# Fitting a minibinder to the chaperone TorD

An arginine stands out on a helix of our target, the chaperone protein TorD from Shewanella loihica. The starting 64-residue minibinder surrounds it with a salt bridge, a hydrogen bond and nonpolar side chains. All structures here are predicted, and every binding outcome is computed from them rather than measured.

Target sequence: MNKPSIDQTPANQARARVYRLLSDLFAKEIDHQRLQSLQSAEAQAFFDLLAGEPRLAPEVNIIQEVLAELGDEASLLNLAADYCGLFLVGGKQSANPYAGLYLTPEGDEEQPQLFGPQHQEMLALLKQSKLGVQSDFPEPADHISVILAYVAQQATSLDDKAQQRFIAKYLDAWLAEFAKRVSDRDPGRFYQALARLTQIWVSLDCEALGA

Starting binder: KVILEDEDGNLFEWDDIDPETEEGREEVMRDFRYYRLLYKIQREFDEAKAAGRFSSFDPLADAQ

Predicted complex (target, then binder):
Amino acid sequence: MNKPSIDQTPANQARARVYRLLSDLFAKEIDHQRLQSLQSAEAQAFFDLLAGEPRLAPEVNIIQEVLAELGDEASLLNLAADYCGLFLVGGKQSANPYAGLYLTPEGDEEQPQLFGPQHQEMLALLKQSKLGVQSDFPEPADHISVILAYVAQQATSLDDKAQQRFIAKYLDAWLAEFAKRVSDRDPGRFYQALARLTQIWVSLDCEALGA
Amino acid sequence: KVILEDEDGNLFEWDDIDPETEEGREEVMRDFRYYRLLYKIQREFDEAKAAGRFSSFDPLADAQ
Repeated sequence: MNKPSIDQTPANQARARVYRLLSDLFAKEIDHQRLQSLQSAEAQAFFDLLAGEPRLAPEVNIIQEVLAELGDEASLLNLAADYCGLFLVGGKQSANPYAGLYLTPEGDEEQPQLFGPQHQEMLALLKQSKLGVQSDFPEPADHISVILAYVAQQATSLDDKAQQRFIAKYLDAWLAEFAKRVSDRDPGRFYQALARLTQIWVSLDCEALGA
Repeated sequence: KVILEDEDGNLFEWDDIDPETEEGREEVMRDFRYYRLLYKIQREFDEAKAAGRFSSFDPLADAQ
């Protein structure tokens, strides 16, 4: 592990912000109030900074283009429909956003499943961290938004090795396949760019944490 | 030992990388770019707060 010798606090706060943004964007569709927040000068400055990284820039630019084009009720409703079809309907035509559906189970030879081992492990971690008791979210605990929120919370609390091991196991191991499924099924541009951005960001962060 | 400085005067230091190899130099530059990005992100939010601008966007505040 060849991490630079610097004050890590500013870096970890920034990491938490990125993970939180990604978590929130997967947690539910974008309503009008959220759209206004995402179109704000502060949000655009944040996206501009992320786009300064060449590996993130293609996906960030797509996200910024789509957000800039959203202005009327019909376009926002179409985006909400994309979210619904990709993440809420389920089945073969969706890209179900649960880690347990993509990971080869340790000790389970054949079947990815909802409410499985990854769900149980996340429930235990959320109880220990007090994060899960605040959620009225009715999904299994291994939902990508929950995992991303957990990482955001731990960014300022856990040591780098513990964070890296968790991120590698619960995000980096499956996000490439998730992003591919979103890309294959997204009728629009936004959610596939978000999924690819998330996959690339997590890969960069996992590498920086010392793997 | 390698030391790099960003545009704000922050110093980033690597002790266990061999700067004589291409691999070592490439690793340092990737790490430097990543940390420079993170520092810029945090600075943007710190400056907005210090200036008294009420933010309609802060992922950490919006997560309440």

That arginine is target R17. The binder lays a helix and a loop around it, while a strand pairs with the target's N-terminal tail. Replacements always name binder residues, and each variant is made from, and compared with, the best design so far.

## L38F

Binder L38 rests against target A11, A14 and R15. Is binding gained or reduced with L38F?

Reduced, the prediction says, so leucine stays. The ring reaches target W201, but binder Y34 loses that contact and its hydrogen bond to target D205, suggesting crowding.

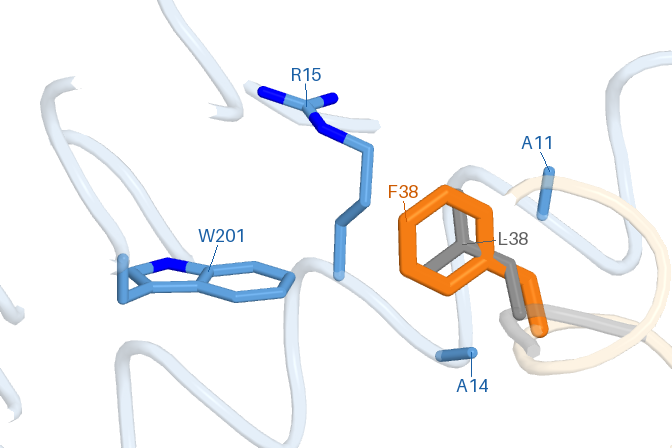
L38F beside target A11, A14, R15 and W201, with the old side chain gray, the new one orange and target residues blue. Dashes in these pictures mark polar contacts in a single prediction; the text follows the consensus of the predictions, so the two can differ.

## Y34F

Binder Y34 lies against target W201, L204 and A208 and hydrogen-bonds to D205. How does Y34F change binding?

It leaves predicted binding as is, and tyrosine stays. Phenylalanine keeps the packing without the hydrogen bond, so the hydroxyl seems dispensable.

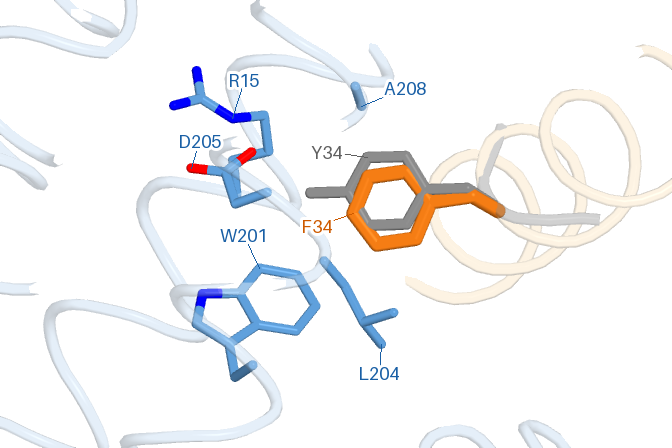
Y34F with target W201, L204, D205 and A208.

## S56K

The backbone of binder S56 hydrogen-bonds to target S37. Will the target be bound less tightly after S56K?

No, about as tightly in the model, and the variant is set aside. Lysine touches target S40 and keeps the backbone bond, which probably depends little on the side chain.

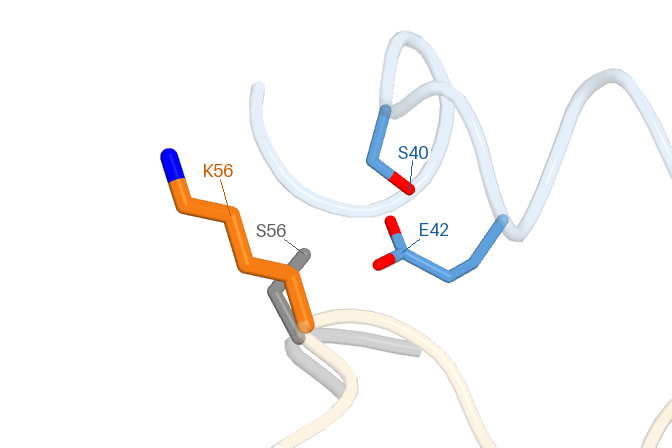
S56K near target S40 and E42.

## R30Y, Y34K, L60W and A63Y

Binder R30 pairs with target E207, Y34 covers the target's W201 patch, and L60 and A63 touch target R17 and R20 respectively. Do these four replacements improve complementarity?

No, predicted binding worsens greatly, and they are dropped. The binder can no longer be placed reliably, so contacts cannot identify the cause.

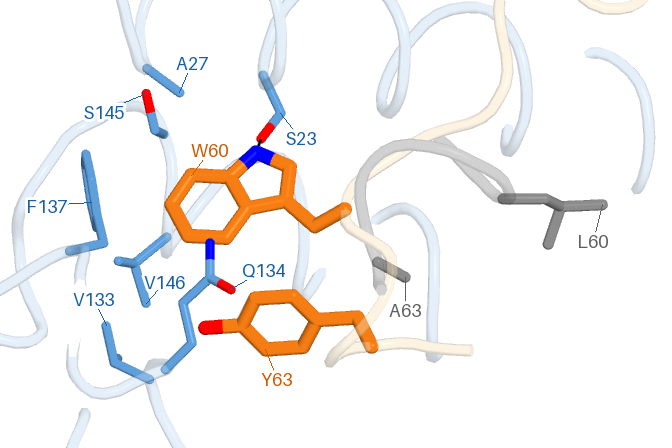
L60W and A63Y near target S23, A27 and F137, with the old binder laid onto the new pose.

## P59Y

Binder P59 nestles against target R17, R20 and L21. Does P59Y strengthen or weaken binding?

It weakens predicted binding, so proline stays. Tyrosine hydrogen-bonds to target D24 and R34 but leaves R17 and L21. Those polar bonds apparently cannot replace proline's compact fit.

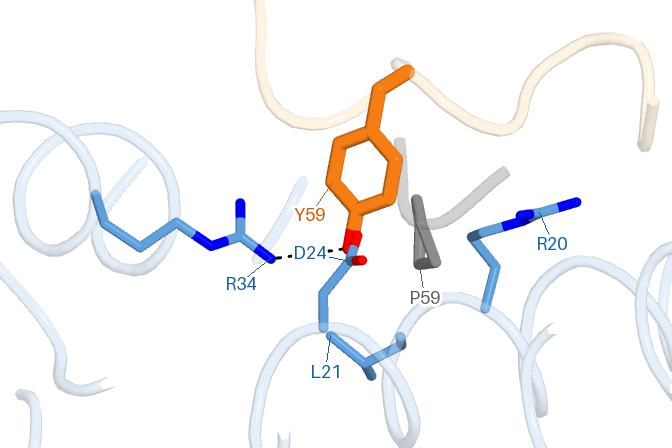
P59Y with target R20, L21, D24 and R34, the old binder overlaid on the new pose.

## I17V, Y39F, S56K and A63L

Binder I17 touches target N2, while Y39 meets target I6, P10 and the D7 backbone. Binder S56 and A63 contact target S37 and R20 respectively. What do these replacements do to binding?

They boost predicted binding, giving the new best design so far. F39 trades its hydrogen bond for contact with target A11, V17 meets target M1, K56 adds target E42, and L63 stays on target R20. Extra nonpolar packing may help, though no single replacement can be credited.

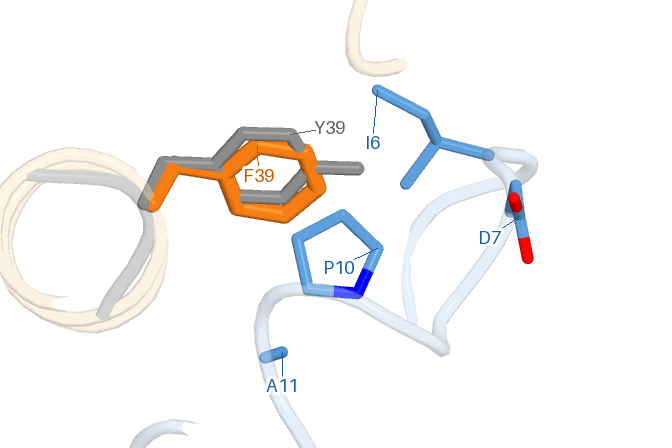
Y39F among target I6, D7, P10 and A11.

## D31I, Y34A and D58Q

Binder D31 touches target M1, Y34 covers target W201, and D58 forms the salt bridge to target R17. Will these replacements loosen binding?

Yes, greatly in the prediction, and they are discarded. No dependable arrangement emerges. Removing both a ring and a charge partner is a plausible cause, but their effects cannot be separated.

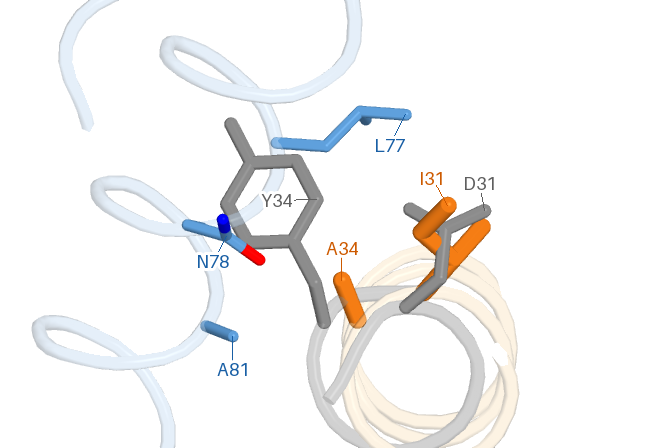
Y34A and D31I near target L77, N78 and A81, with the old binder laid onto the new pose.

## F12L, E13F and E27A

Binder F12 rests on target P4 and I6, E13 pairs backbones with target S5, and E27 touches target M1. Do these replacements improve the fit?

No, modelled binding worsens sharply, and none is kept. L12 retains its partners, but the binder shifts, F13 loses the backbone pairing and A27 has no stable contact. Disturbed strand pairing may contribute.

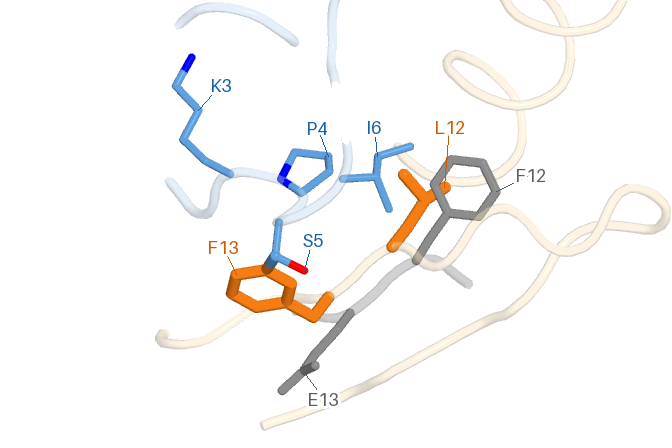
E13F and F12L along target K3, P4, S5 and I6.

## E44I

Binder E44 touches target L49. Is binding gained or reduced with E44I?

Gained, by prediction, making this the best design so far. Isoleucine contacts target E42, A45, F46 and L49. This largely nonpolar patch probably suits a hydrocarbon better than a carboxylate, which target E42 may also repel.

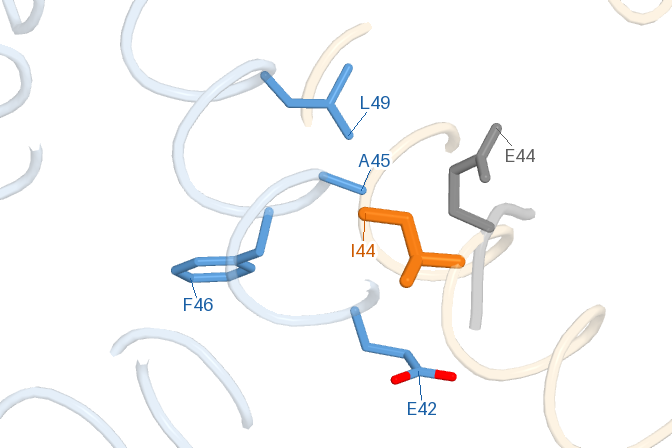
E44I against target E42, A45, F46 and L49.

## F12W, E13T and F57N

Binder F12 and E13 hold the target's tail, while F57 sits among target L21, L38, A43 and F46. How do these replacements change binding?

They severely erode predicted binding and are dropped. W12 and T13 preserve their tail contacts, but the binder shifts and N57 moves to target K28. Vacating the hydrophobic pocket is a likely contributor.

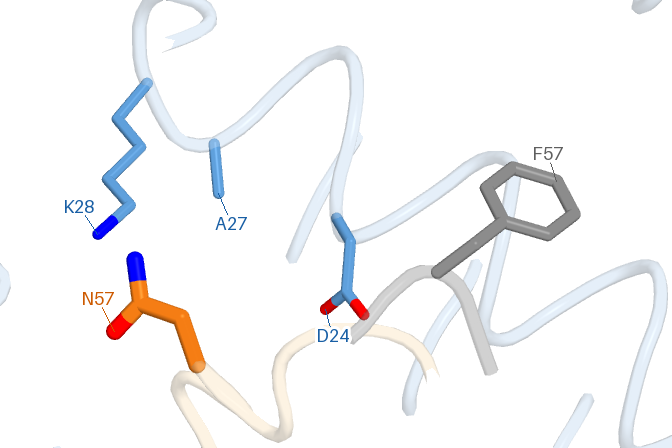
F57N near target D24, A27 and K28, the old binder overlaid on the new pose.

## L38T, I41L, I44L and S55Y

Binder L38, I41 and I44 cover a stretch including target A11, A14, F46 and L49, and S55 touches target E42. Will the target be held less tightly after these replacements?

Yes, less tightly in the model, so none is kept. T38 retains only target A11, both leucines touch target F46 and L49, and Y55 reaches target K28 and R34 as the binder shifts. Thinner helix packing or a displaced loop could be responsible.

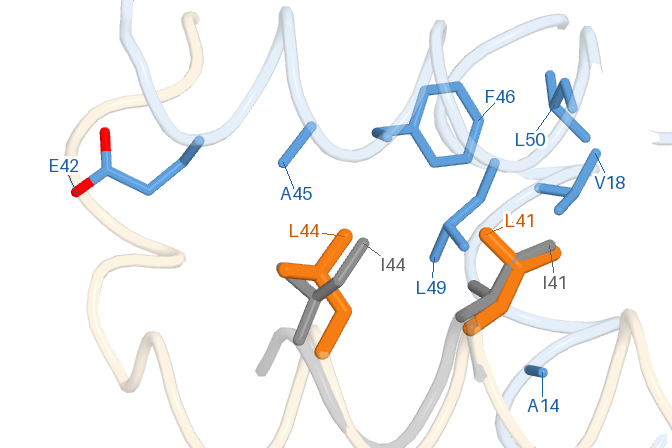
I44L and I41L with target A14, A45, F46 and L49.

## D31R, R53A, D58L and P59A

Binder D31 touches target M1, R53 and D58 pair with target E42 and R17 respectively, and P59 also rests on that arginine. Do these replacements improve complementarity?

No, computed binding worsens, and they are set aside. R31 hydrogen-bonds to the target's tail and L58 touches target E42, but both salt bridges and the proline's packing vanish, probably outweighing those gains.

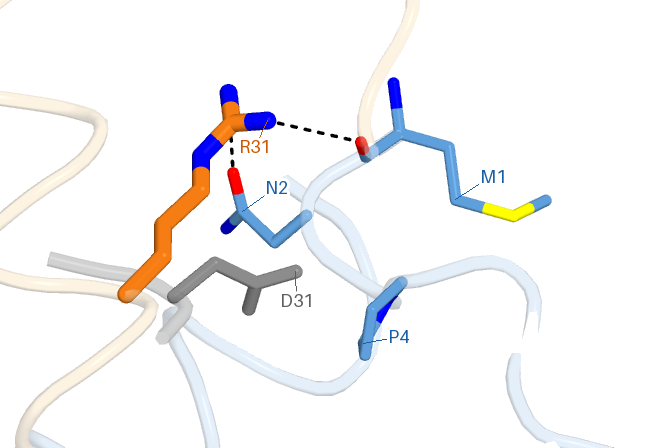
D31R beside target M1, N2 and P4.

## D31S, F54P and S55L

Binder D31 touches target M1, S55 touches target E42, and F54 has no lasting partner. Is binding gained or reduced with these replacements?

Gained, the model indicates, and this becomes the best design so far. S31 and binder W14 now hydrogen-bond to the target's N2 backbone. L55 lies against target E42, which P54 only grazes. A better-seated tail or stiffer loop may explain the joint gain.

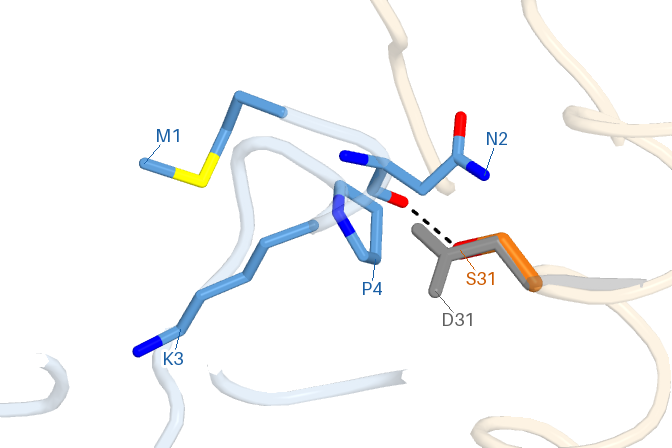
D31S with target M1, N2, K3 and P4.

## W14F

Binder W14 touches target N2 and P4 and hydrogen-bonds to the N2 backbone. What does W14F do to binding?

Predicted binding hardly moves, and tryptophan stays. Phenylalanine loses the bond but keeps both packing partners, suggesting that a smaller ring suffices.

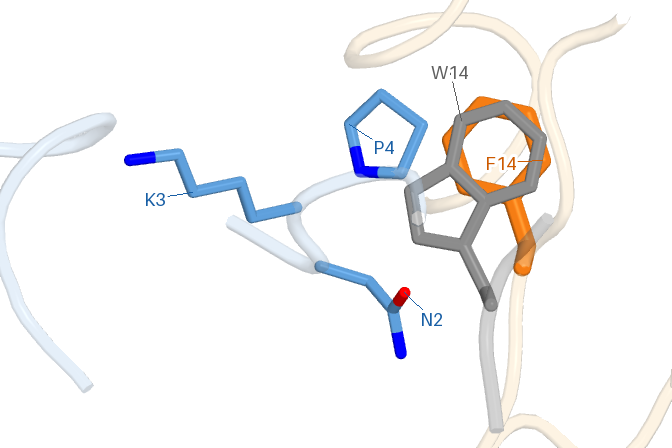
W14F beside target N2, K3 and P4.

## E27T, L38Y and F39H

Binder E27 touches target N2, L38 spans target A11 and W201, and F39 covers target I6, P10 and A11. Will binding be looser after these replacements?

Yes, slightly, by prediction, so they are not kept. T27 holds its contact, but Y38 loses target W201 and H39 keeps only target P10. More polar rings may suit this nonpolar surface less well.

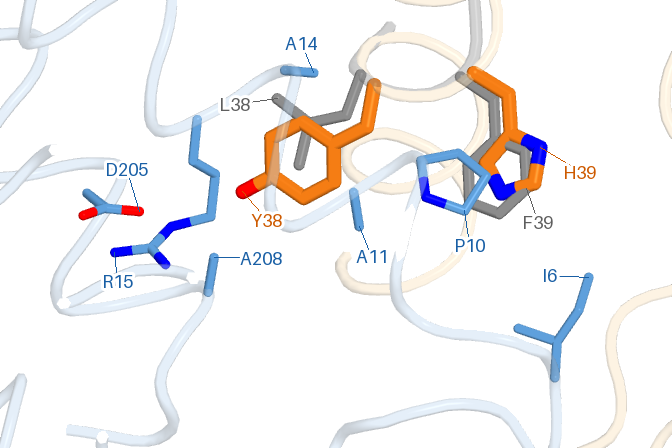
L38Y and F39H with target I6, P10, A11, A14 and R15.

## V17I

Binder V17 just brushes target N2. Does V17I improve the fit?

No, expected binding is essentially unchanged, and valine stays. Isoleucine makes fuller contact with target N2, but a little more packing near the chain's end seems to matter little.

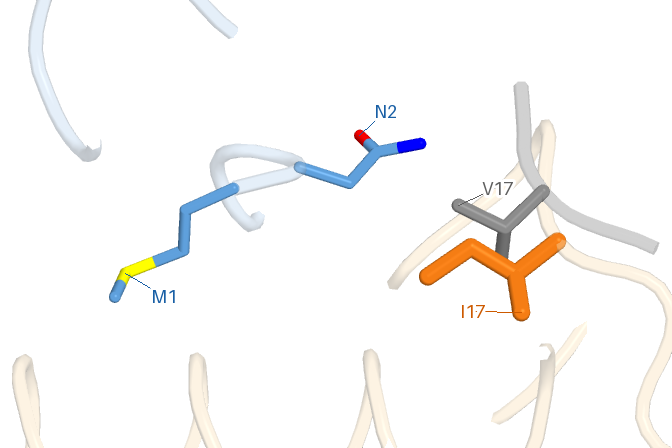
V17I near target M1 and N2.

## F45M, F57Y and P59W

Binder F45 bridges target R17 and F46, F57 fills the pocket beside target L21, and P59 adjoins it. Do these replacements strengthen or weaken binding?

They weaken predicted binding greatly and are discarded. M45 keeps its partners, but Y57 retains only target L21 and L38, and W59 moves to target D24, A27 and F137. The bulkier loop probably no longer fits its site.

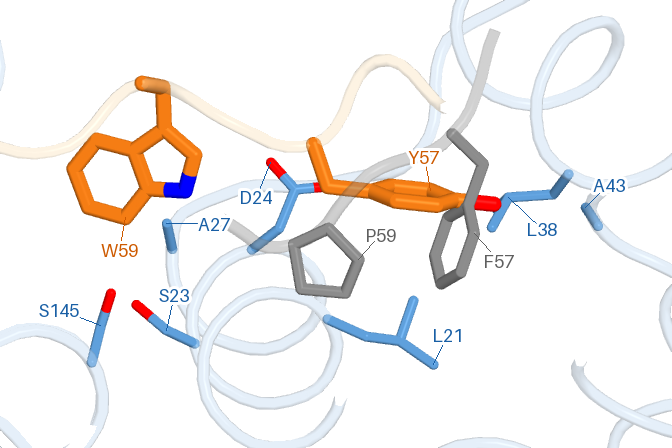
F57Y and P59W near target L21, D24, A27 and L38, with the old binder laid onto the new pose.

## E13S

Binder E13 pairs its backbone with target S5. How does E13S change binding?

It leaves modelled binding about the same, and glutamate stays. Serine preserves the pairing and adds a hydrogen bond to the S5 backbone, so the pairing probably matters more than the side chain.

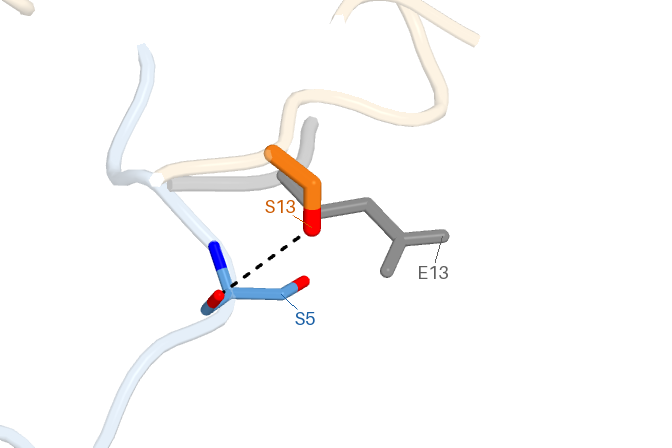
E13S beside target S5.

## V17W, F39T, F57I and L60Q

Binder V17 grazes target N2, F39 covers target P10, F57 occupies its pocket, and L60 touches target A16 and R17. Will the target be bound less tightly after these replacements?

Yes, far less tightly in the prediction, and none is kept. W17 remains marginal, T39 and Q60 lose stable contact, and I57 keeps target A43 and F46 but loses target L21 and L38. The combined loss of nonpolar packing is the likely reason.

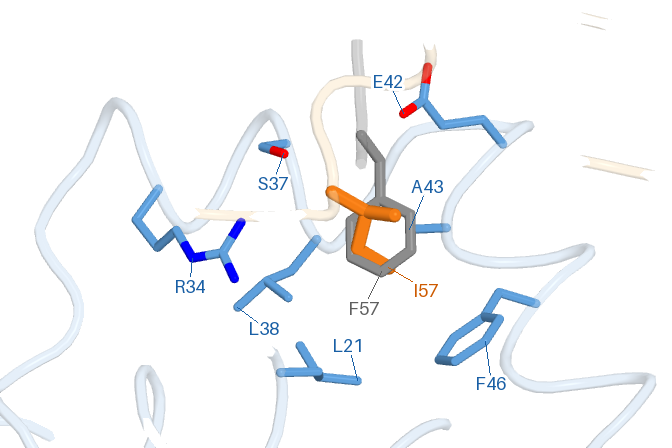
F57I among target L21, L38, A43 and F46.

## What TorD wants from a binder

The best design overall carries I17V, D31S, Y39F, E44I, F54P, S55L, S56K and A63L, and is predicted to bind far better than the start.

Final binder: KVILEDEDGNLFEWDDVDPETEEGREEVMRSFRYYRLLFKIQRIFDEAKAAGRPLKFDPLADLQ

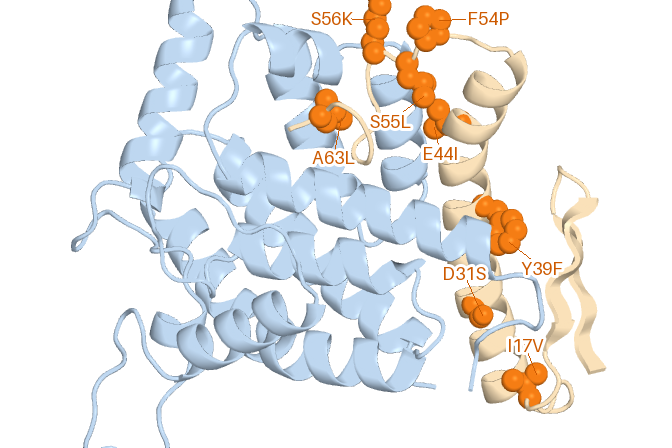
The final complex, with the target pale blue, the binder pale orange and side chains that differ from the start as orange spheres.

Along the binder's helix, the predictions favor a nonpolar face: a ring at 34, leucine at 38, phenylalanine at 39 and 45, and isoleucine at 41 and 44. E44I is the only gain isolated on its own. Against the target's tail, they favor intact backbone pairing at binder position 13, flanked by aromatic residues, with serine at 31 possibly helping.

In the binder's loop, they favor F57 in the hydrophobic pocket, with acidic D58, compact P59 and nonpolar L60 around target R17, although only P59 is tested alone. They argue against a bulky ring at 38 or 59, and against combinations that strip the ring from 34, replace F57 or give up the salt bridge to target R17.